# Recognition of a 16S rRNA methyltransferase by a minibinder

The target was the 16S rRNA (guanine966-N2)-methyltransferase from Aquificota.

Target sequence: MIRITGGEAKGRSIKSPPGRKTRPILASIRKVLFDTLGERVLDANFLDVFGGVGTVGIEALSRGAKRAVFVEKDYRMARLIRENLELLGYFHKGVVIRGDAFKVPEFLKNMGPYDIIFLGPPYGLKGIGKLPALYLPLLSKGGILVVQHHHKTELALESGFISRVKRIGENQLTFYIPEGS

Starting binder: MSKEELEKKLKELEKKIKEFSKYALKKGMPEEDVEDYYGVMGYLLNTLAEAKDYSDEELKRRKKIFRKELKKFYKKYPEIFNKFKFLIELLKN

The two are predicted to dock like this:
Amino acid sequence: MIRITGGEAKGRSIKSPPGRKTRPILASIRKVLFDTLGERVLDANFLDVFGGVGTVGIEALSRGAKRAVFVEKDYRMARLIRENLELLGYFHKGVVIRGDAFKVPEFLKNMGPYDIIFLGPPYGLKGIGKLPALYLPLLSKGGILVVQHHHKTELALESGFISRVKRIGENQLTFYIPEGS
Amino acid sequence: MSKEELEKKLKELEKKIKEFSKYALKKGMPEEDVEDYYGVMGYLLNTLAEAKDYSDEELKRRKKIFRKELKKFYKKYPEIFNKFKFLIELLKN
Repeated sequence: MIRITGGEAKGRSIKSPPGRKTRPILASIRKVLFDTLGERVLDANFLDVFGGVGTVGIEALSRGAKRAVFVEKDYRMARLIRENLELLGYFHKGVVIRGDAFKVPEFLKNMGPYDIIFLGPPYGLKGIGKLPALYLPLLSKGGILVVQHHHKTELALESGFISRVKRIGENQLTFYIPEGS
Repeated sequence: MSKEELEKKLKELEKKIKEFSKYALKKGMPEEDVEDYYGVMGYLLNTLAEAKDYSDEELKRRKKIFRKELKKFYKKYPEIFNKFKFLIELLKN
């Protein structure tokens, strides 16, 4: 069971998979993420890539996001996101797209632009460094892209964006913020 | 349409979407295809919930995308789809 840390559904639990298939983002990291995002979440079109059980995108909905779109390759995880959305009464605010995050499904592009994009790839996945370039074009004007990654993983600077980093133990959140927006 | 009327219609549609998924699973539609169907129907629900915020051109664009994606399921599972009047109506509109 995973607890929502803030907003309308604070203290409510969402389902996690049996066993150790997927590890959800730690509550402490979620709190740092959403404290940093602040009021940007209100009425946001939020994209949760590598959705897992939907923890980050559902937290965004609880904190006032207008809608959340999830990308998840595994259909069993996609089903769990949908079930968690339903459990919390967010079924019509969430859209779950099965797909490979590295291919940026066309259906995903059609649902943009996104005010906040969160990329939470599994640690050790090849090609994490090229994810920001794939998703930055999907941002709305003034939007923010966030990557959760191991602190040893290097992420490129991207033209037109500054980056700010928050480290939590071995974990790192890198925020791509538009210059002069 | 009032906010209450919209919410009632969205809940009625959600119910029909779930009824289809139960029938489809019983008739052998693979679980991954059922989840893809839910993604397409979620797009519809979101579009309807926010419809007043979209221009006429954006609504046309969204309806075209939705219809294209729904047709993929109809082509694969016409017998299953033909059992559900609401899906046939959505393919027409």

All structures and changes in binding described here were computed, not measured.

## Binder helix 2 and the target's Y75–R82 helix

When E32Y, E35Y and Y43T were modeled together in binder helix 2, the complex was greatly destabilized relative to the starting design, which remained the baseline. E32 had rested against target Y75, E35 had lain along target R79 and formed a salt bridge with R82, and Y43 had covered target F107 and M111. The variant could not be placed reliably on the target, and the loss could not be assigned to any one mutation.

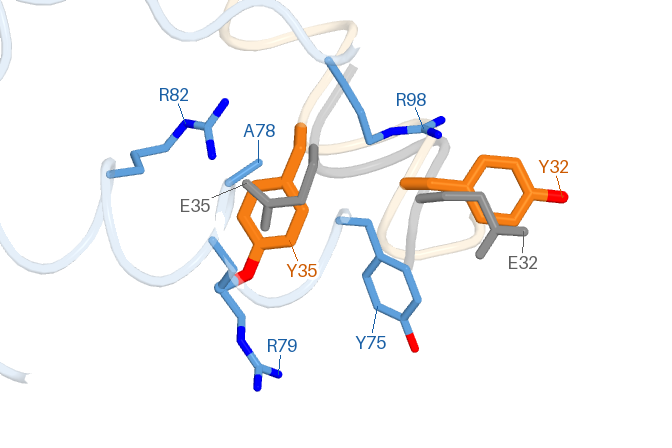
E35Y and E32Y near target Y75, R79 and R82, with old side chains in gray, new ones in orange and target residues in blue. Only one of the repeated predictions is pictured each time, with dashes for its possible hydrogen bonds; the text goes by what most predictions agree on, which may be fewer bonds.

G39E and Y43F in helix 2, applied with R61K in helix 3, yielded a predicted affinity equivalent to the baseline's, and were not kept. Where G39 had only grazed the target, E39 reached I97 and F107 and hydrogen-bonded to the R98 backbone. F43 preserved the contacts with target F107 and M111 and added N110, while K61 gave up the arginine's hydrogen bond to the N110 backbone. Gains and losses may have canceled.

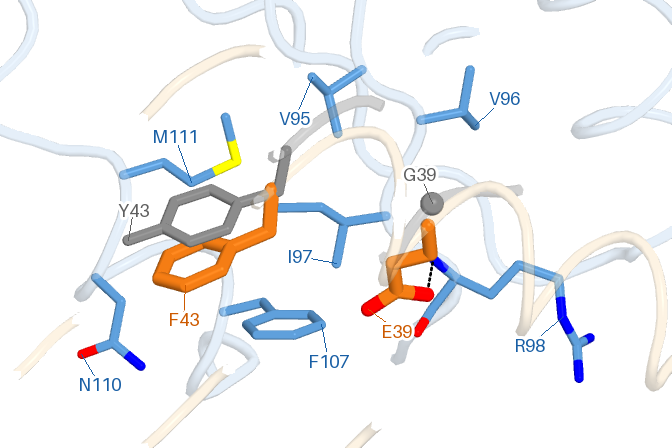
Y43F and G39E beside target I97, R98, F107, N110 and M111.

E35Y alone was predicted to bind far more loosely than the baseline and was dropped. Again no dependable binding arrangement emerged. Tyrosine is bulkier than glutamate and lacks the charge that had paired with target R82, so either difference could have mattered.

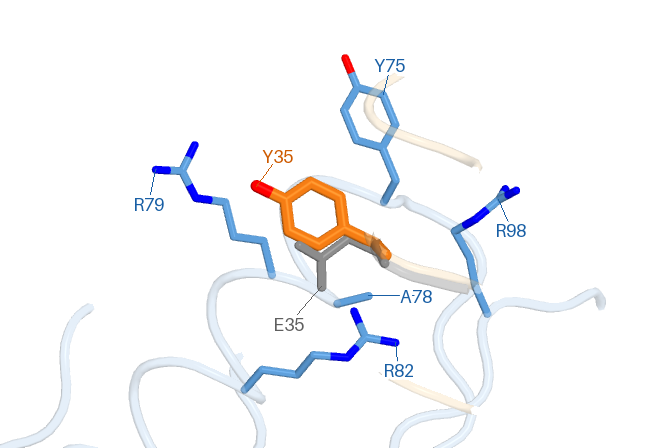
E35Y with target Y75, A78, R79, R82 and R98.

In the variant combining E35Y with E14L in helix 1, predicted recognition of the target was intact, and the baseline stood. Y35 lacked the R82 salt bridge but lay against target Y75 and R79, hydrogen-bonding to the latter. L14 kept the glutamate's contact with target F91 and added E86, while binder L10 and K11 also reached F91. Since E35Y alone had fared so badly, closer nonpolar packing by helix 1 plausibly compensated for it.

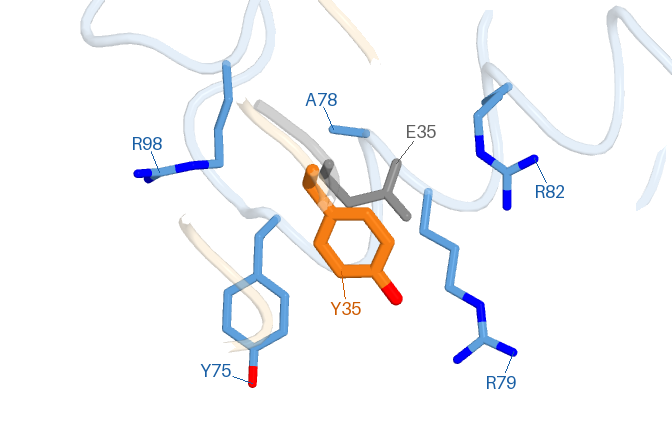
E35Y among target Y75, R79 and R82.

## Charged and aromatic side chains along helix 2

The E50D variant, altered near the far end of helix 2, was expected to associate with the target about as readily as the baseline and was not adopted. The shorter acid still touched target K66, but its salt bridge moved from K66 to R67. These adjacent basic residues apparently offered interchangeable partners.

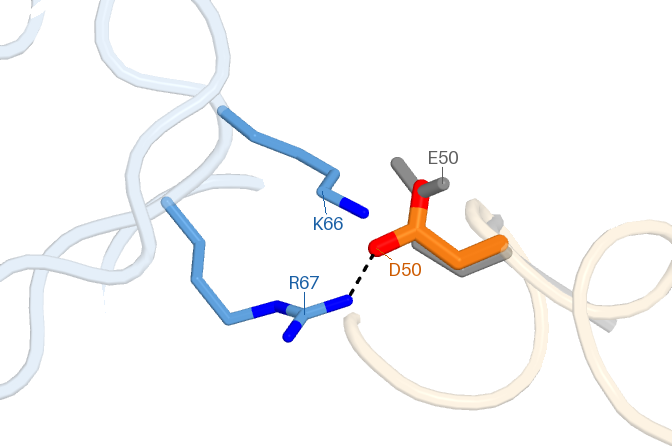
E50D next to target K66 and R67.

When E35N and N46Q were modeled in helix 2, the complex was destabilized, and both were discarded. N35 replaced the salt bridge to target R82 with a hydrogen bond and formed another to the Y75 backbone. Q46 still leaned on target R67 but lost the asparagine's hydrogen bond to it. Either the missing charge or the longer amide could have been responsible.

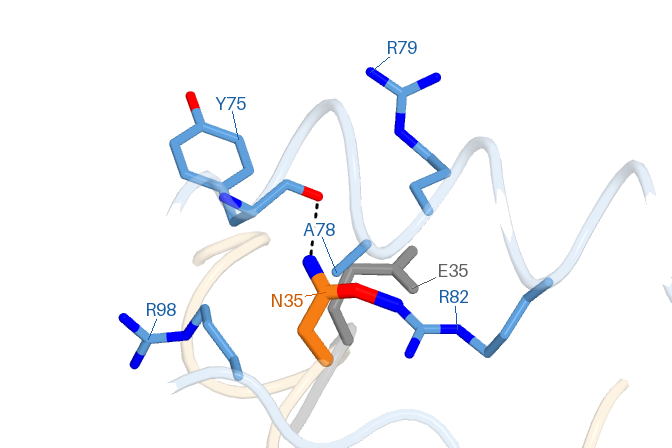
E35N facing target Y75, R79 and R82.

D36L, also in helix 2, yielded a looser predicted binder and was set aside. The aspartate had formed a salt bridge with target R98, whereas leucine merely rested against it. Nonpolar contact seemed a poor substitute for charge pairing at this arginine.

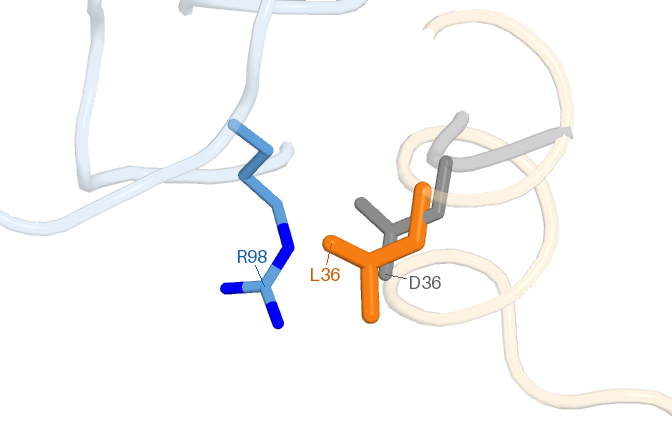
D36L beside target R98.

Pairing S21G in helix 1 with E35Y gave much weaker predicted binding, leaving the baseline unchanged. Neither serine nor glycine at position 21 touched the target consistently. Y35 lay against target R79 and R82 without a salt bridge, and binder Y38 lost contact with target F91. Glycine can weaken a helix, but E35Y alone had already incurred a large penalty.

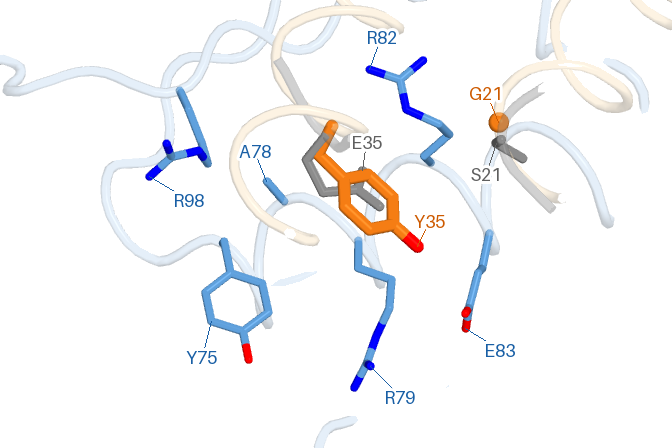
E35Y and S21G, shown with target Y75, R79, R82 and E83.

In the Y38D variant, predicted recognition was far poorer, and the mutation was rejected. The helix 2 tyrosine had spanned target R82 and F91; aspartate touched only R82 and formed no salt bridge with it. A short, charged side chain was probably ill suited to a place beside an aromatic ring, where shedding water is costly.

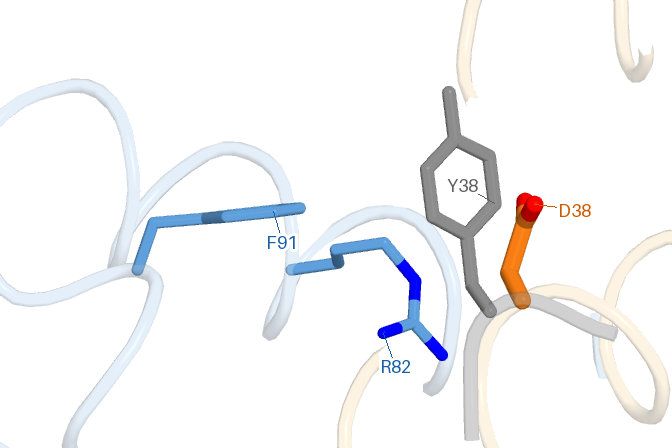
Y38D with target R82 and F91.

## The middle of helix 2 and the target's G94–V96 strand

The G42Q variant was predicted to associate more readily with the target and became the baseline. Glycine, in the middle of helix 2, had scarcely brushed target V95. Glutamine fitted against target R82, F91, G94 and V95, and hydrogen-bonded to R82 and the backbones of F91, G94 and V96. Binder E35 also gained contact with target Y75. The new side chain appeared to fill a vacant space, with an amide able to both donate and accept hydrogen bonds at the strand.

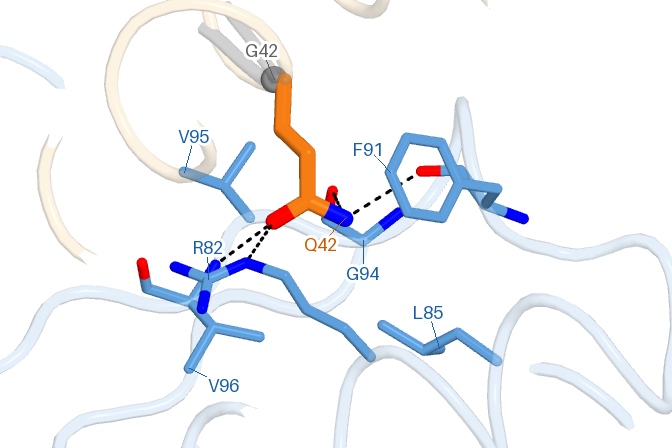
G42Q among target R82, F91, G94, V95 and V96.

When Y43T and N46T in helix 2 were modeled with K64R in helix 3, the complex was further stabilized, and all three entered the baseline. T43 retained target F107 and M111 and added V95. T46 lost the asparagine's hydrogen bonds to target R67 and the H92 backbone but nestled against R67, K93 and V95, while binder E50 gained a salt bridge with R67. Position 64 had no persistent target contact before or after. Compact, branched side chains may have suited the surface around V95, although this variant could not apportion the credit.

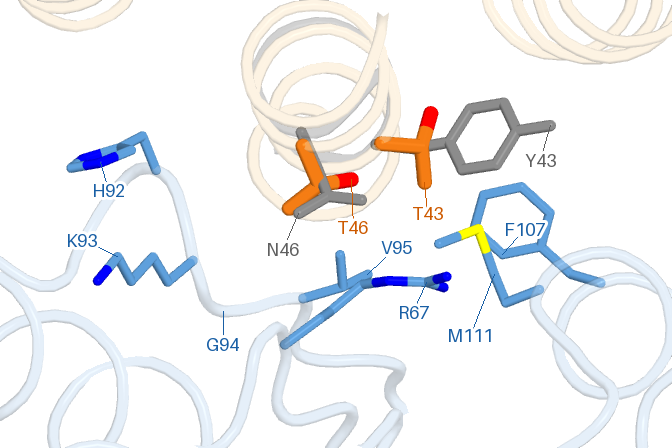
N46T and Y43T near target R67, K93, V95, F107 and M111.

The reversion T43Y yielded a binder predicted to be equivalent to the baseline, so threonine stayed. Tyrosine touched target F107 and M111 but not V95. Position 43 thus seemed tolerant of size, and the preceding gain more likely came from N46T or K64R, of which only N46T lay against the target.

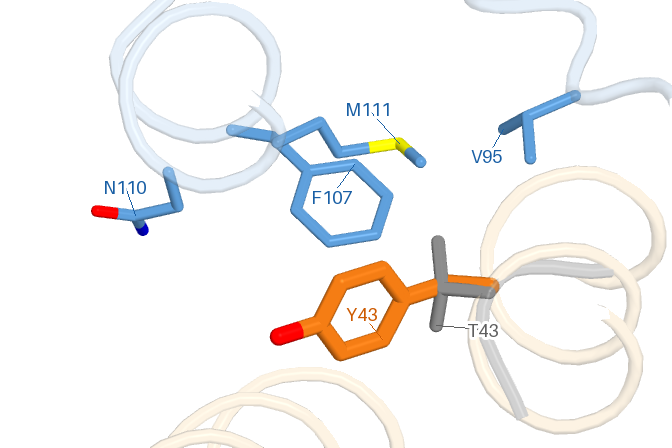
T43Y against target V95, F107 and M111.

## The acidic start of helix 2

E35D was predicted to bind far more loosely than the baseline and was not retained. Aspartate preserved the salt bridges that glutamate made in this baseline with target R79 and R82, losing only the contact with Y75. Charge alone was therefore insufficient in the model. The longer reach of glutamate may have mattered, but the contacts did not fully explain so large a loss.

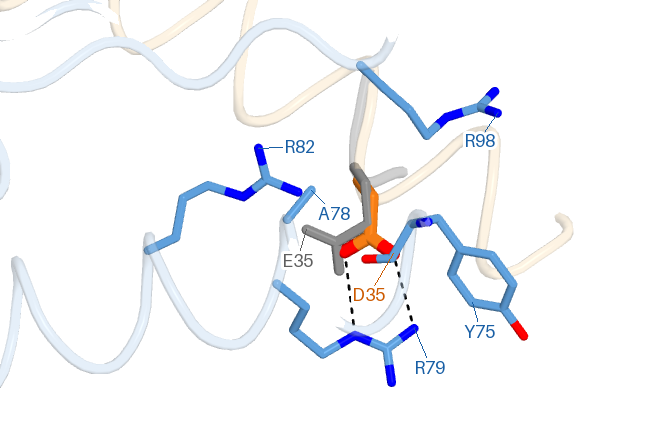
E35D near target Y75, R79 and R82.

In the E31R variant, predicted recognition was intact, and the baseline kept its glutamate. E31 had touched target Y75 and formed a salt bridge with R79. Arginine lay against both, bringing like charges together, while binder Y54 gained a hydrogen bond to target R67. Tolerance of a charge reversal suggested that the E31 salt bridge contributed little.

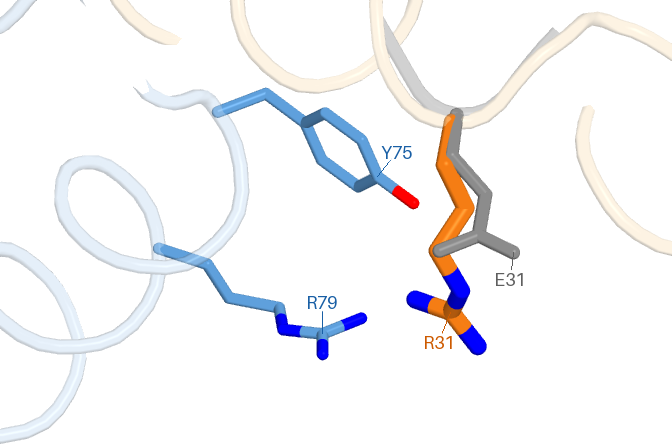
E31R beside target Y75 and R79.

## Helices 1 and 2 around the target's F91–K93 loop

The variant carrying E7M and E14Y in helix 1 was predicted to associate more readily with the target and became the baseline. E7 had made no lasting contact, whereas M7 settled on target F91 and H92. E14 had touched F91 but sat close to the like-charged target E86; Y14 lay against both and hydrogen-bonded to E86. Binder L10 and K11 joined in on F91, and A49 reached H92. Binder Y38 lost its F91 contact, and Q42 its hydrogen bond to target R82. Relief of repulsion and nonpolar coverage of the loop were plausible causes, consistent with the E14L variant, but neither mutation was tested alone.

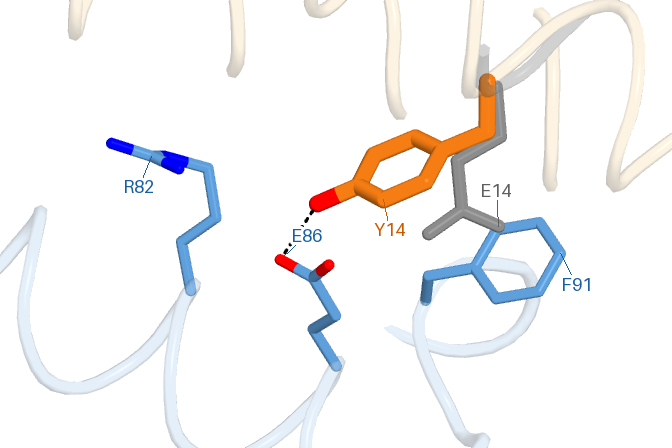
E14Y with target R82, E86 and F91.

When T46V was modeled in helix 2, the complex was essentially unaffected, and threonine was kept. Valine, similar in shape but with a methyl in place of the hydroxyl, made the same contacts with target R67, K93 and V95. Shape thus appeared to count for more than hydrogen bonding here.

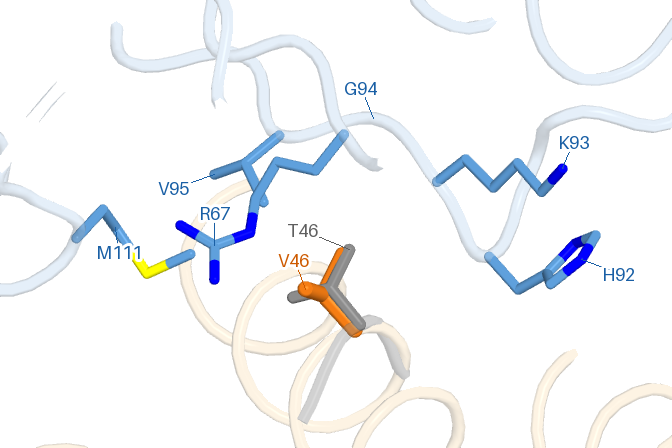
T46V among target R67, K93 and V95.

## The assembled interface

The best design carried E7M, E14Y, G42Q, Y43T, N46T and K64R. It was predicted to bind far better than the starting design, with a confidently modeled interface.

Final binder: MSKEELMKKLKELYKKIKEFSKYALKKGMPEEDVEDYYGVMQTLLTTLAEAKDYSDEELKRRKRIFRKELKKFYKKYPEIFNKFKFLIELLKN

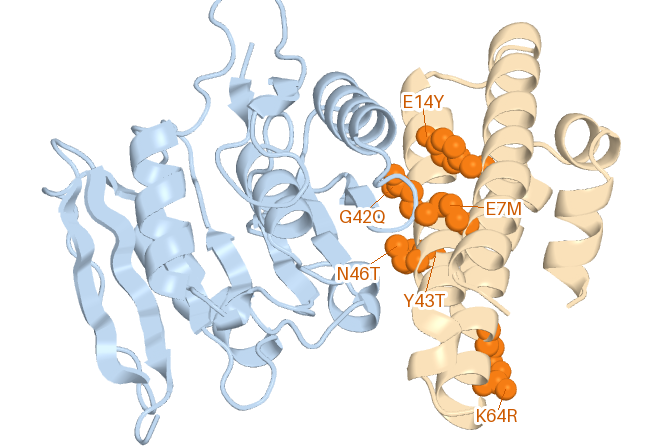
The whole final complex, with the target in pale blue, the binder in pale orange and side chains differing from the start as orange spheres.

The predictions favored a binder that met the target's arginines with well-placed acids: glutamate at position 35 for R82 and aspartate at 36 for R98. They favored glutamine at 42, hydrogen-bonding to the target's strand backbone, and the retention of tyrosine at 38 beside R82. A small branched residue, threonine or valine, suited position 46 beside target V95. On helix 1, methionine at 7 and tyrosine at 14 were favored as a pair, covering target F91 and H92 without placing an acid next to E86.

Positions 31, 43 and 50 accommodated the alternatives tried singly. The predictions disfavored leucine at 36, aspartate at 38 and replacement of E35, even by aspartate; tyrosine there was tolerated only alongside E14L.